# Minibinder variants against a putative aliphatic sulfonates-binding protein

The target is a putative aliphatic sulfonates-binding protein from Pseudomonadota.

Target sequence: MTSASAAAPLAKESQTVLRVGVASRLGQDLWFKASGEDQHLPYTVQWVNFDAAPPAMDALLADSIDTFWGGDTPAVFLAYNQRDAKVVAASEKGLFGALLVAKDSPITTVEQLKGKKIAVYRGSGFHNSLLSILQDHGLSADDVQLSYLAPAEGLAALTQGRVAAWGIWDPNAAIAEKTFGARILATPRTFSLGLQFASQKTLADRGKSQALQDFLLRSYRATAWLRAHPQRWAELQAKEANISPDVARLAASRVGGQFVPIDAGLDKAVQTIADNFYRLGIIDHATDVSPVFDARYTAFLQQRLLEKK

Starting binder: MKMSIDEILKIFIDQVKEGNRKDISPELRKSIRKFAKENPPELEGKSPEQIMAIFQAMYYSDADF

The predicted pose of the binder on its target:
Amino acid sequence: MTSASAAAPLAKESQTVLRVGVASRLGQDLWFKASGEDQHLPYTVQWVNFDAAPPAMDALLADSIDTFWGGDTPAVFLAYNQRDAKVVAASEKGLFGALLVAKDSPITTVEQLKGKKIAVYRGSGFHNSLLSILQDHGLSADDVQLSYLAPAEGLAALTQGRVAAWGIWDPNAAIAEKTFGARILATPRTFSLGLQFASQKTLADRGKSQALQDFLLRSYRATAWLRAHPQRWAELQAKEANISPDVARLAASRVGGQFVPIDAGLDKAVQTIADNFYRLGIIDHATDVSPVFDARYTAFLQQRLLEKK
Amino acid sequence: MKMSIDEILKIFIDQVKEGNRKDISPELRKSIRKFAKENPPELEGKSPEQIMAIFQAMYYSDADF
């Protein structure tokens, strides 16, 4: 009865449902809502909420969702575990993150962290960003005492003086700055990437693969809108995230999400993360990340999004 | 100042429910309550606003991994 059709589906008659995981309470569903990119979709989007990227990845691999946007380190674990999902799109500065010191800390340079405790969430994208910050200042992980803490414990430890610095991303970085007077000591030269993951089953489904192409374009237009309207985005963040207006304004002022093509440069950037995680023992064997990339949408996105930065 | 940790937690939970359609999951709510009831050293000496911010950090523990 069913047959593959070469004809383009009509928007009103489309039965295509794209199940999109949202692993952040300030994620793609809110980007679409804020920008109006959720209007006039020629397919249906079902948003599926997760508390973090790992359960979203599990759902992706179990065929409970079709795609989700997350940080860069899930690509390393995807390659390491040889699972059959793909990275289909990327953005720079997926998450703003910073190395913070307490309000009254005498520390003003990264070099002063030698021999000190630094809190970071193990295996997060900022864990890798921290290594690059240290390297840029002539230090390595061996020159400091890494303390692996979840965000709430890291915030508490910083503000009680139990660690000298804390590596964290927004909105938690902005919370620390506005509510506790924390100071940015350093930011990485290259922020954590934002990556869109899709299942092979989704990519093999013609209707879903076509819907995903339009969805990705809309997602980049949505983040461009957020960067152009930081006050409007801050108002939505404050309402939806239940955070203070000051925190929301600060976080909204440093939104990224600019397009990055899937190319040799992206491959090298993610490969560097995998190599660092192997050296640190986060993964127990060298891992080639190249197989996780699928550049099928890059030319289309590049053509539609090419703008002077 | 004189507000208990339990009162701050109730305010936080009510604010999440009121201002966000993405309600706090039962599992996360239980984790925040357990954290608050254990009265860890992390909460000592902090203002109600600061304790609220720590609960928000648990709520926004979405990792970039």

All structures and binding effects described here come from computation rather than measurement.

Variant 1. The starting binder, the first template, takes two swaps: L to M at position 28 and D to E at position 64. L28 grazes target R25, while D64 lies against target L95 and G125 and hydrogen-bonds to the F126 backbone. Predicted affinity is maintained. M28 finds no lasting contact and E64 only brushes the target around P54, so the aspartate's contacts appear dispensable. Neither swap is kept.

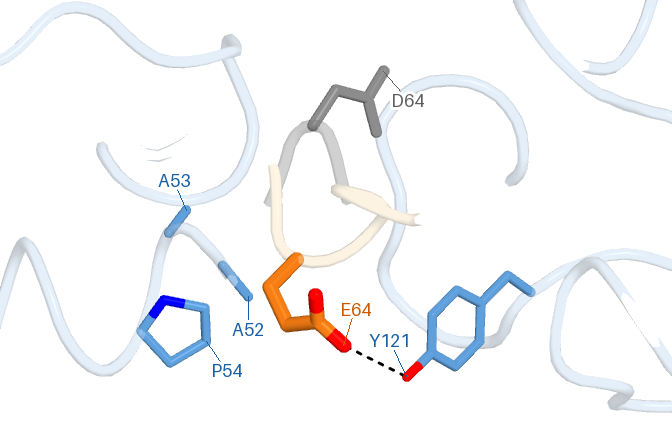
D64E near target A53, P54 and Y121, with the old binder laid onto the new pose (old side chain gray, new one orange, target blue). These views use one predicted model apiece and draw its polar contacts as dashes; a bond that most other predictions lack is treated as absent in the text.

Variant 2. The swap is K to Q at position 22, where the loop lysine touches and hydrogen-bonds to target N49. The change seems to do nothing for modelled binding. Glutamine makes the same contacts, suggesting that they need no positive charge. The template stays.

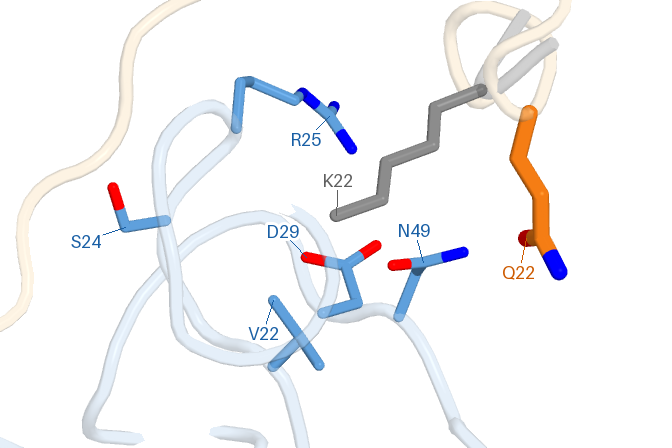
K22Q beside target R25, D29 and N49.

Variant 3. The swaps are E to L at position 42 and Q to N at position 56. E42 rests on target A156, bonds to Q160 through a backbone hydrogen bond and forms a salt bridge with R162. Q56, in helix 3, skims target N172, I175 and N242. This binder is expected to bind more tightly, and becomes the template. L42 lies against target A156 and R162, and N56 hydrogen-bonds to the N242 backbone. The shorter amide may fit better, but either swap could be responsible.

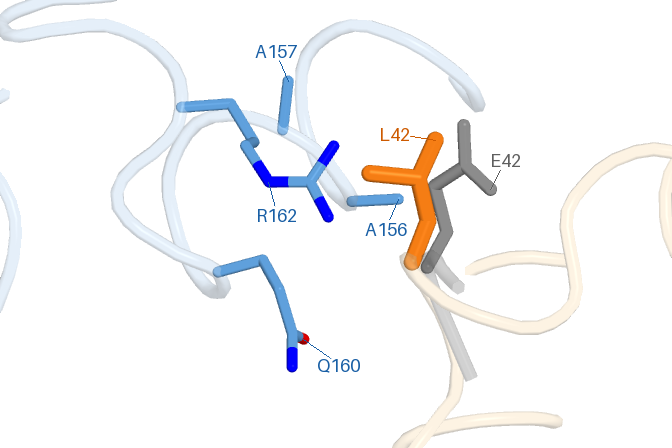
E42L beside target A156, Q160 and R162.

Variant 4. This variant has V to I at position 16 and Y to H at position 59. V16 sits against target N242, and Y59 both leans on and hydrogen-bonds to target R25. The predicted interaction loses a great deal of strength against the template, and the pair is dropped. The binder cannot be placed reliably. Histidine may cover the arginine less well, or isoleucine may crowd its neighbours.

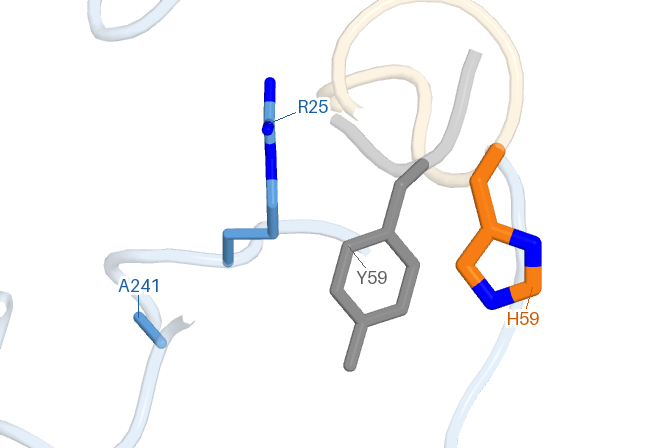
Y59H with target R25 and A241.

Variant 5. The swap is Y to N at position 60, at the end of helix 3. Y60 touches target R25, P171 and A241, with hydrogen bonds to N172 and the A241 backbone. Relative to the template, the swap makes the modelled interaction stronger, and it is kept. N60 retains the contacts with P171 and A241, including the backbone bond. Binder Y59 now also reaches target A241, and binder R21 forms a salt bridge with target E240. The smaller side chain probably lets the binder settle closer.

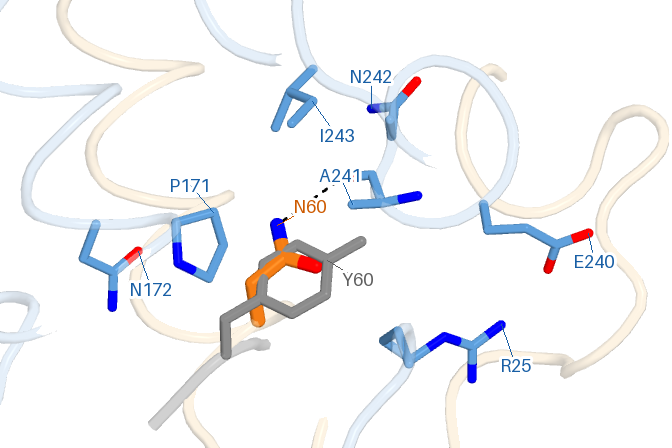
Y60N among target R25, P171, N172 and A241.

Variant 6. The swap is I to E at position 54, where helix 3 presses against target A152, L155, A156 and F180. Predicted affinity decreases sharply, so I54 stays. No dependable placement of the binder emerges. The likely cause is the cost of stripping water from a carboxylate on a nonpolar patch that offers no compensating charge.

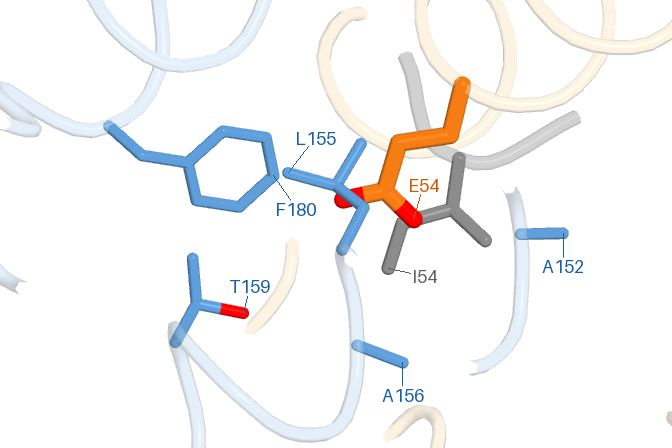
I54E, laid onto the earlier design's pose, near target A152, L155, A156 and F180.

Variant 7. Two loop residues change: N to A at position 20 and K to M at position 46. N20 hydrogen-bonds to the backbone of target E240, while K46 hydrogen-bonds to target T159 and Q160 and touches F180. The pair seems to help predicted binding and joins the template. A20 rests on target E240, and M46 on A156, Q160 and F180. Methionine offers a long, uncharged chain that may suit this greasy patch, though its effect cannot be separated from that of A20.

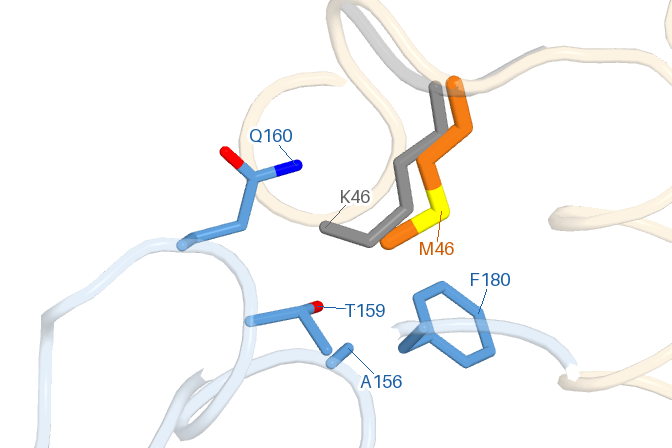
K46M beside target A156, T159, Q160 and F180.

Variant 8. The swaps are F to K at position 12 and L to I at position 43. F12, in helix 1, just reaches target N242, and L43 just reaches target Q160. This binder is predicted to bind far less tightly, and is set aside. K12 still grazes N242, I43 has no stable contact, and binder I54 and E44 lose target F180 and Q160, respectively. These modest changes hardly explain the drop, so the original residues may support the binder's own fold.

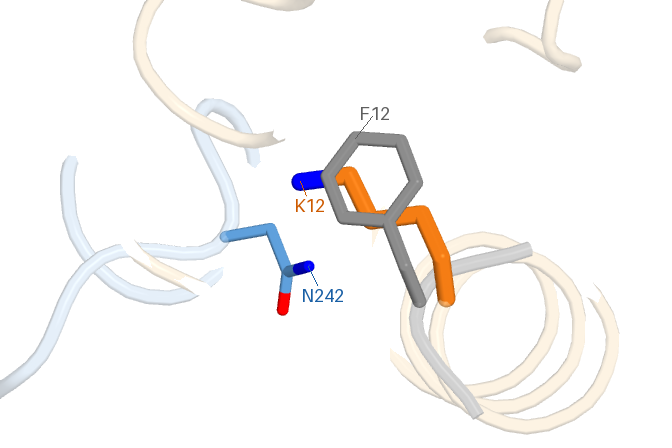
F12K near target N242.

Variant 9. This variant has K to E at position 17 and A to V at position 57. K17 makes no lasting target contact, and A57, in helix 3, touches target A152. The computed interaction gains strength over the template, and both swaps carry forward. E17 also stays clear of the target, while V57 reaches target P151, A152, N172 and I175. Valine plausibly fills space that alanine leaves empty, although the charge reversal may contribute too.

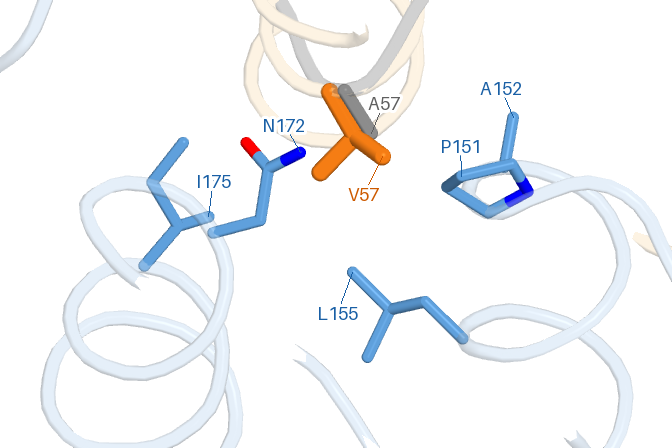
A57V among target P151, A152, N172 and I175.

Variant 10. The swaps are R to W at position 21 and Q to F at position 50. R21 forms salt bridges with target D29 and E240 and lies against L30, while Q50 touches target F180. Together they make the predicted interaction much weaker, and the template stands. W21 only brushes target N242, and binder K22 loses target D29 and N49 while picking up E240. F50 sits on target A156 and F180. Removing the cation between two acidic residues is the likelier cause, but neither swap is tested alone.

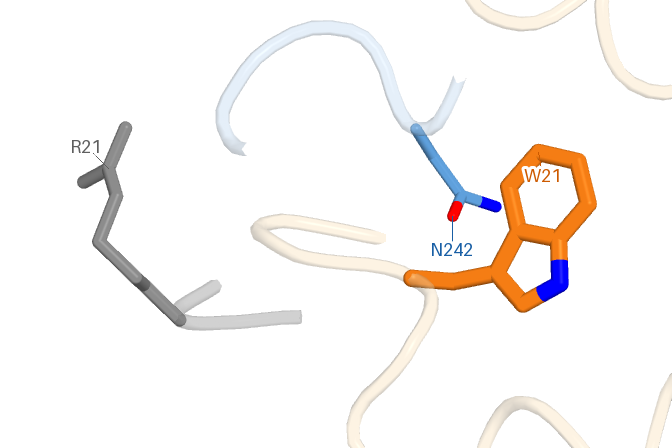
R21W near target N242, with the old binder laid onto the new pose.

Variant 11. The swap is F to N at position 65, the last residue, whose ring contacts target P54, Y121, G123 and S124. Modelled affinity is maintained, and the template is unchanged. N65 rests only on target G125, so the ring apparently adds little despite its many neighbours.

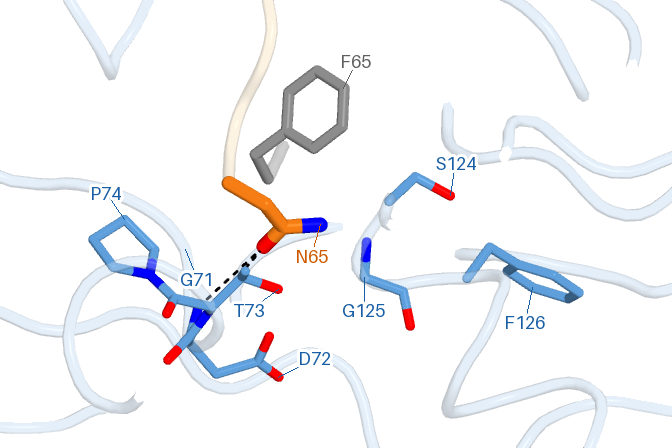
F65N near target T73, S124, G125 and F126.

Variant 12. Here G to S at position 45, which has no stable target contact, accompanies F to N at position 65, again removing the ring from target P54 and Y121. The pair seems to do nothing for predicted binding and is not kept. S45 stays off the target, and N65 now skims target residues including D72, L95 and W169. This different placement suggests a loosely held tail.

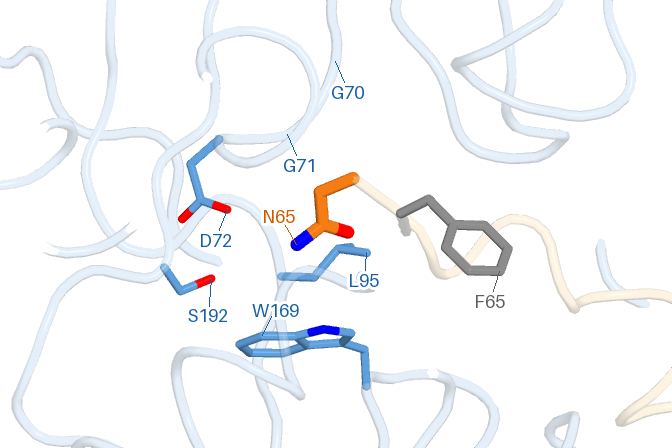
F65N near target D72, L95 and W169, with the old binder laid onto the new pose.

Variant 13. The swaps are G to K at position 19 and L to E at position 42. G19 grazes target K239, while L42 rests on target A156 and has a backbone hydrogen bond with Q160. This binder is expected to bind about as tightly as the template, which stays. K19 hydrogen-bonds to target N242, and E42 restores the salt bridge with target R162. Position 42 seems to accept either chemistry, unless K19 masks a loss.

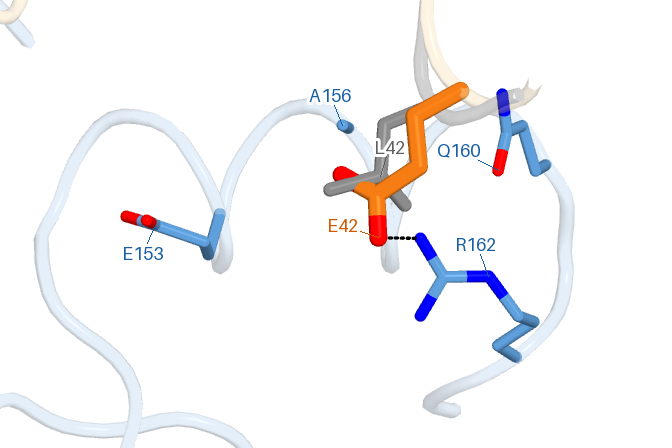
L42E beside target A156, Q160 and R162.

Variant 14. The tail takes A to F at position 63 and D to F at position 64. A63 brushes target A23 and G71, and D64 hydrogen-bonds to target G125 and W169. The predicted interaction keeps the strength of the template, and neither swap is adopted. F63 makes only glancing contacts and F64 lies on target G70, so neither ring appears to find a snug pocket.

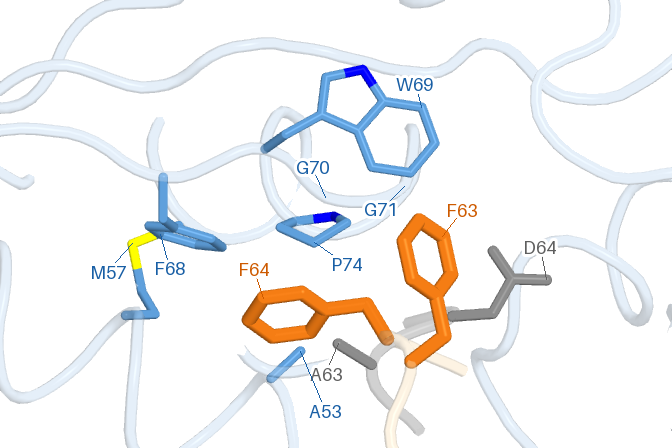
D64F and A63F near target A53, G70, G71 and P74.

Variant 15. The swaps are L to F at position 42, against target A156 and Q160, and F to Q at position 65, against target P54 and Y121. They make the modelled interaction neither stronger nor weaker, leaving the template in place. F42 covers target A156 and Q160, while Q65 touches target G125 and W169 and hydrogen-bonds to S192. Both positions again look tolerant.

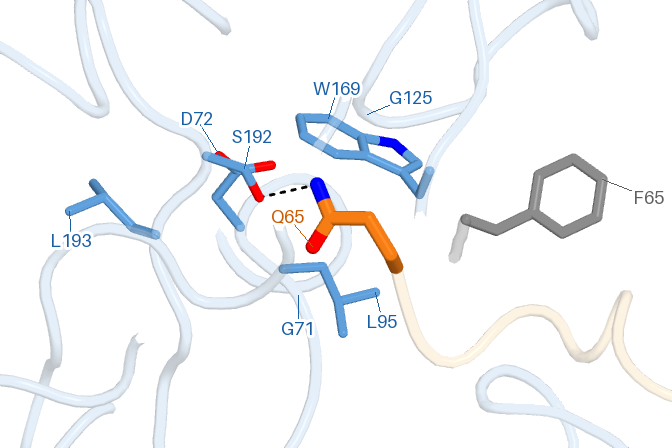
F65Q near target G125, W169 and S192, with the old binder laid onto the new pose.

The best design is variant 9, which carries K17E, N20A, E42L, K46M, Q56N, A57V and Y60N. It is predicted to bind far better than the starting binder, with a confidently modelled interface.

Final binder: MKMSIDEILKIFIDQVEEGARKDISPELRKSIRKFAKENPPLLEGMSPEQIMAIFNVMYNSDADF

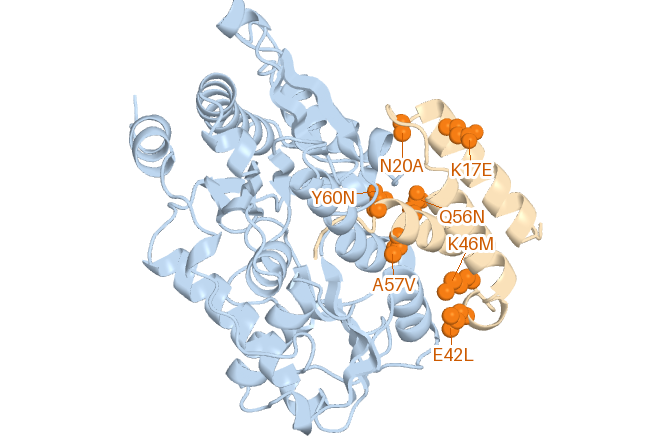
The final complex, with the target pale blue, the binder pale orange and side chains that differ from the start as orange spheres.

The predictions favor a nonpolar face on helix 3 and the preceding loop. Binder I54, V57 and M46 cover the target surface formed by P151, A152, L155, A156, I175 and F180, and a negative charge at position 54 is to be avoided. Near target A241 and N242, they favor compact hydrogen-bonding side chains, N60 and probably N56. Of the retained swaps, only Y60N is supported on its own.

They also favor keeping binder R21 between target D29 and E240, Y59 on target R25, and the native F12, V16, L43 and Q50. Each of these is replaced only as part of a pair with a large predicted loss, so the individual roles remain uncertain. Binder positions 22, 42 and 63 to 65 tolerate the alternatives tried, and adding aromatic bulk to the tail brings no predicted gain.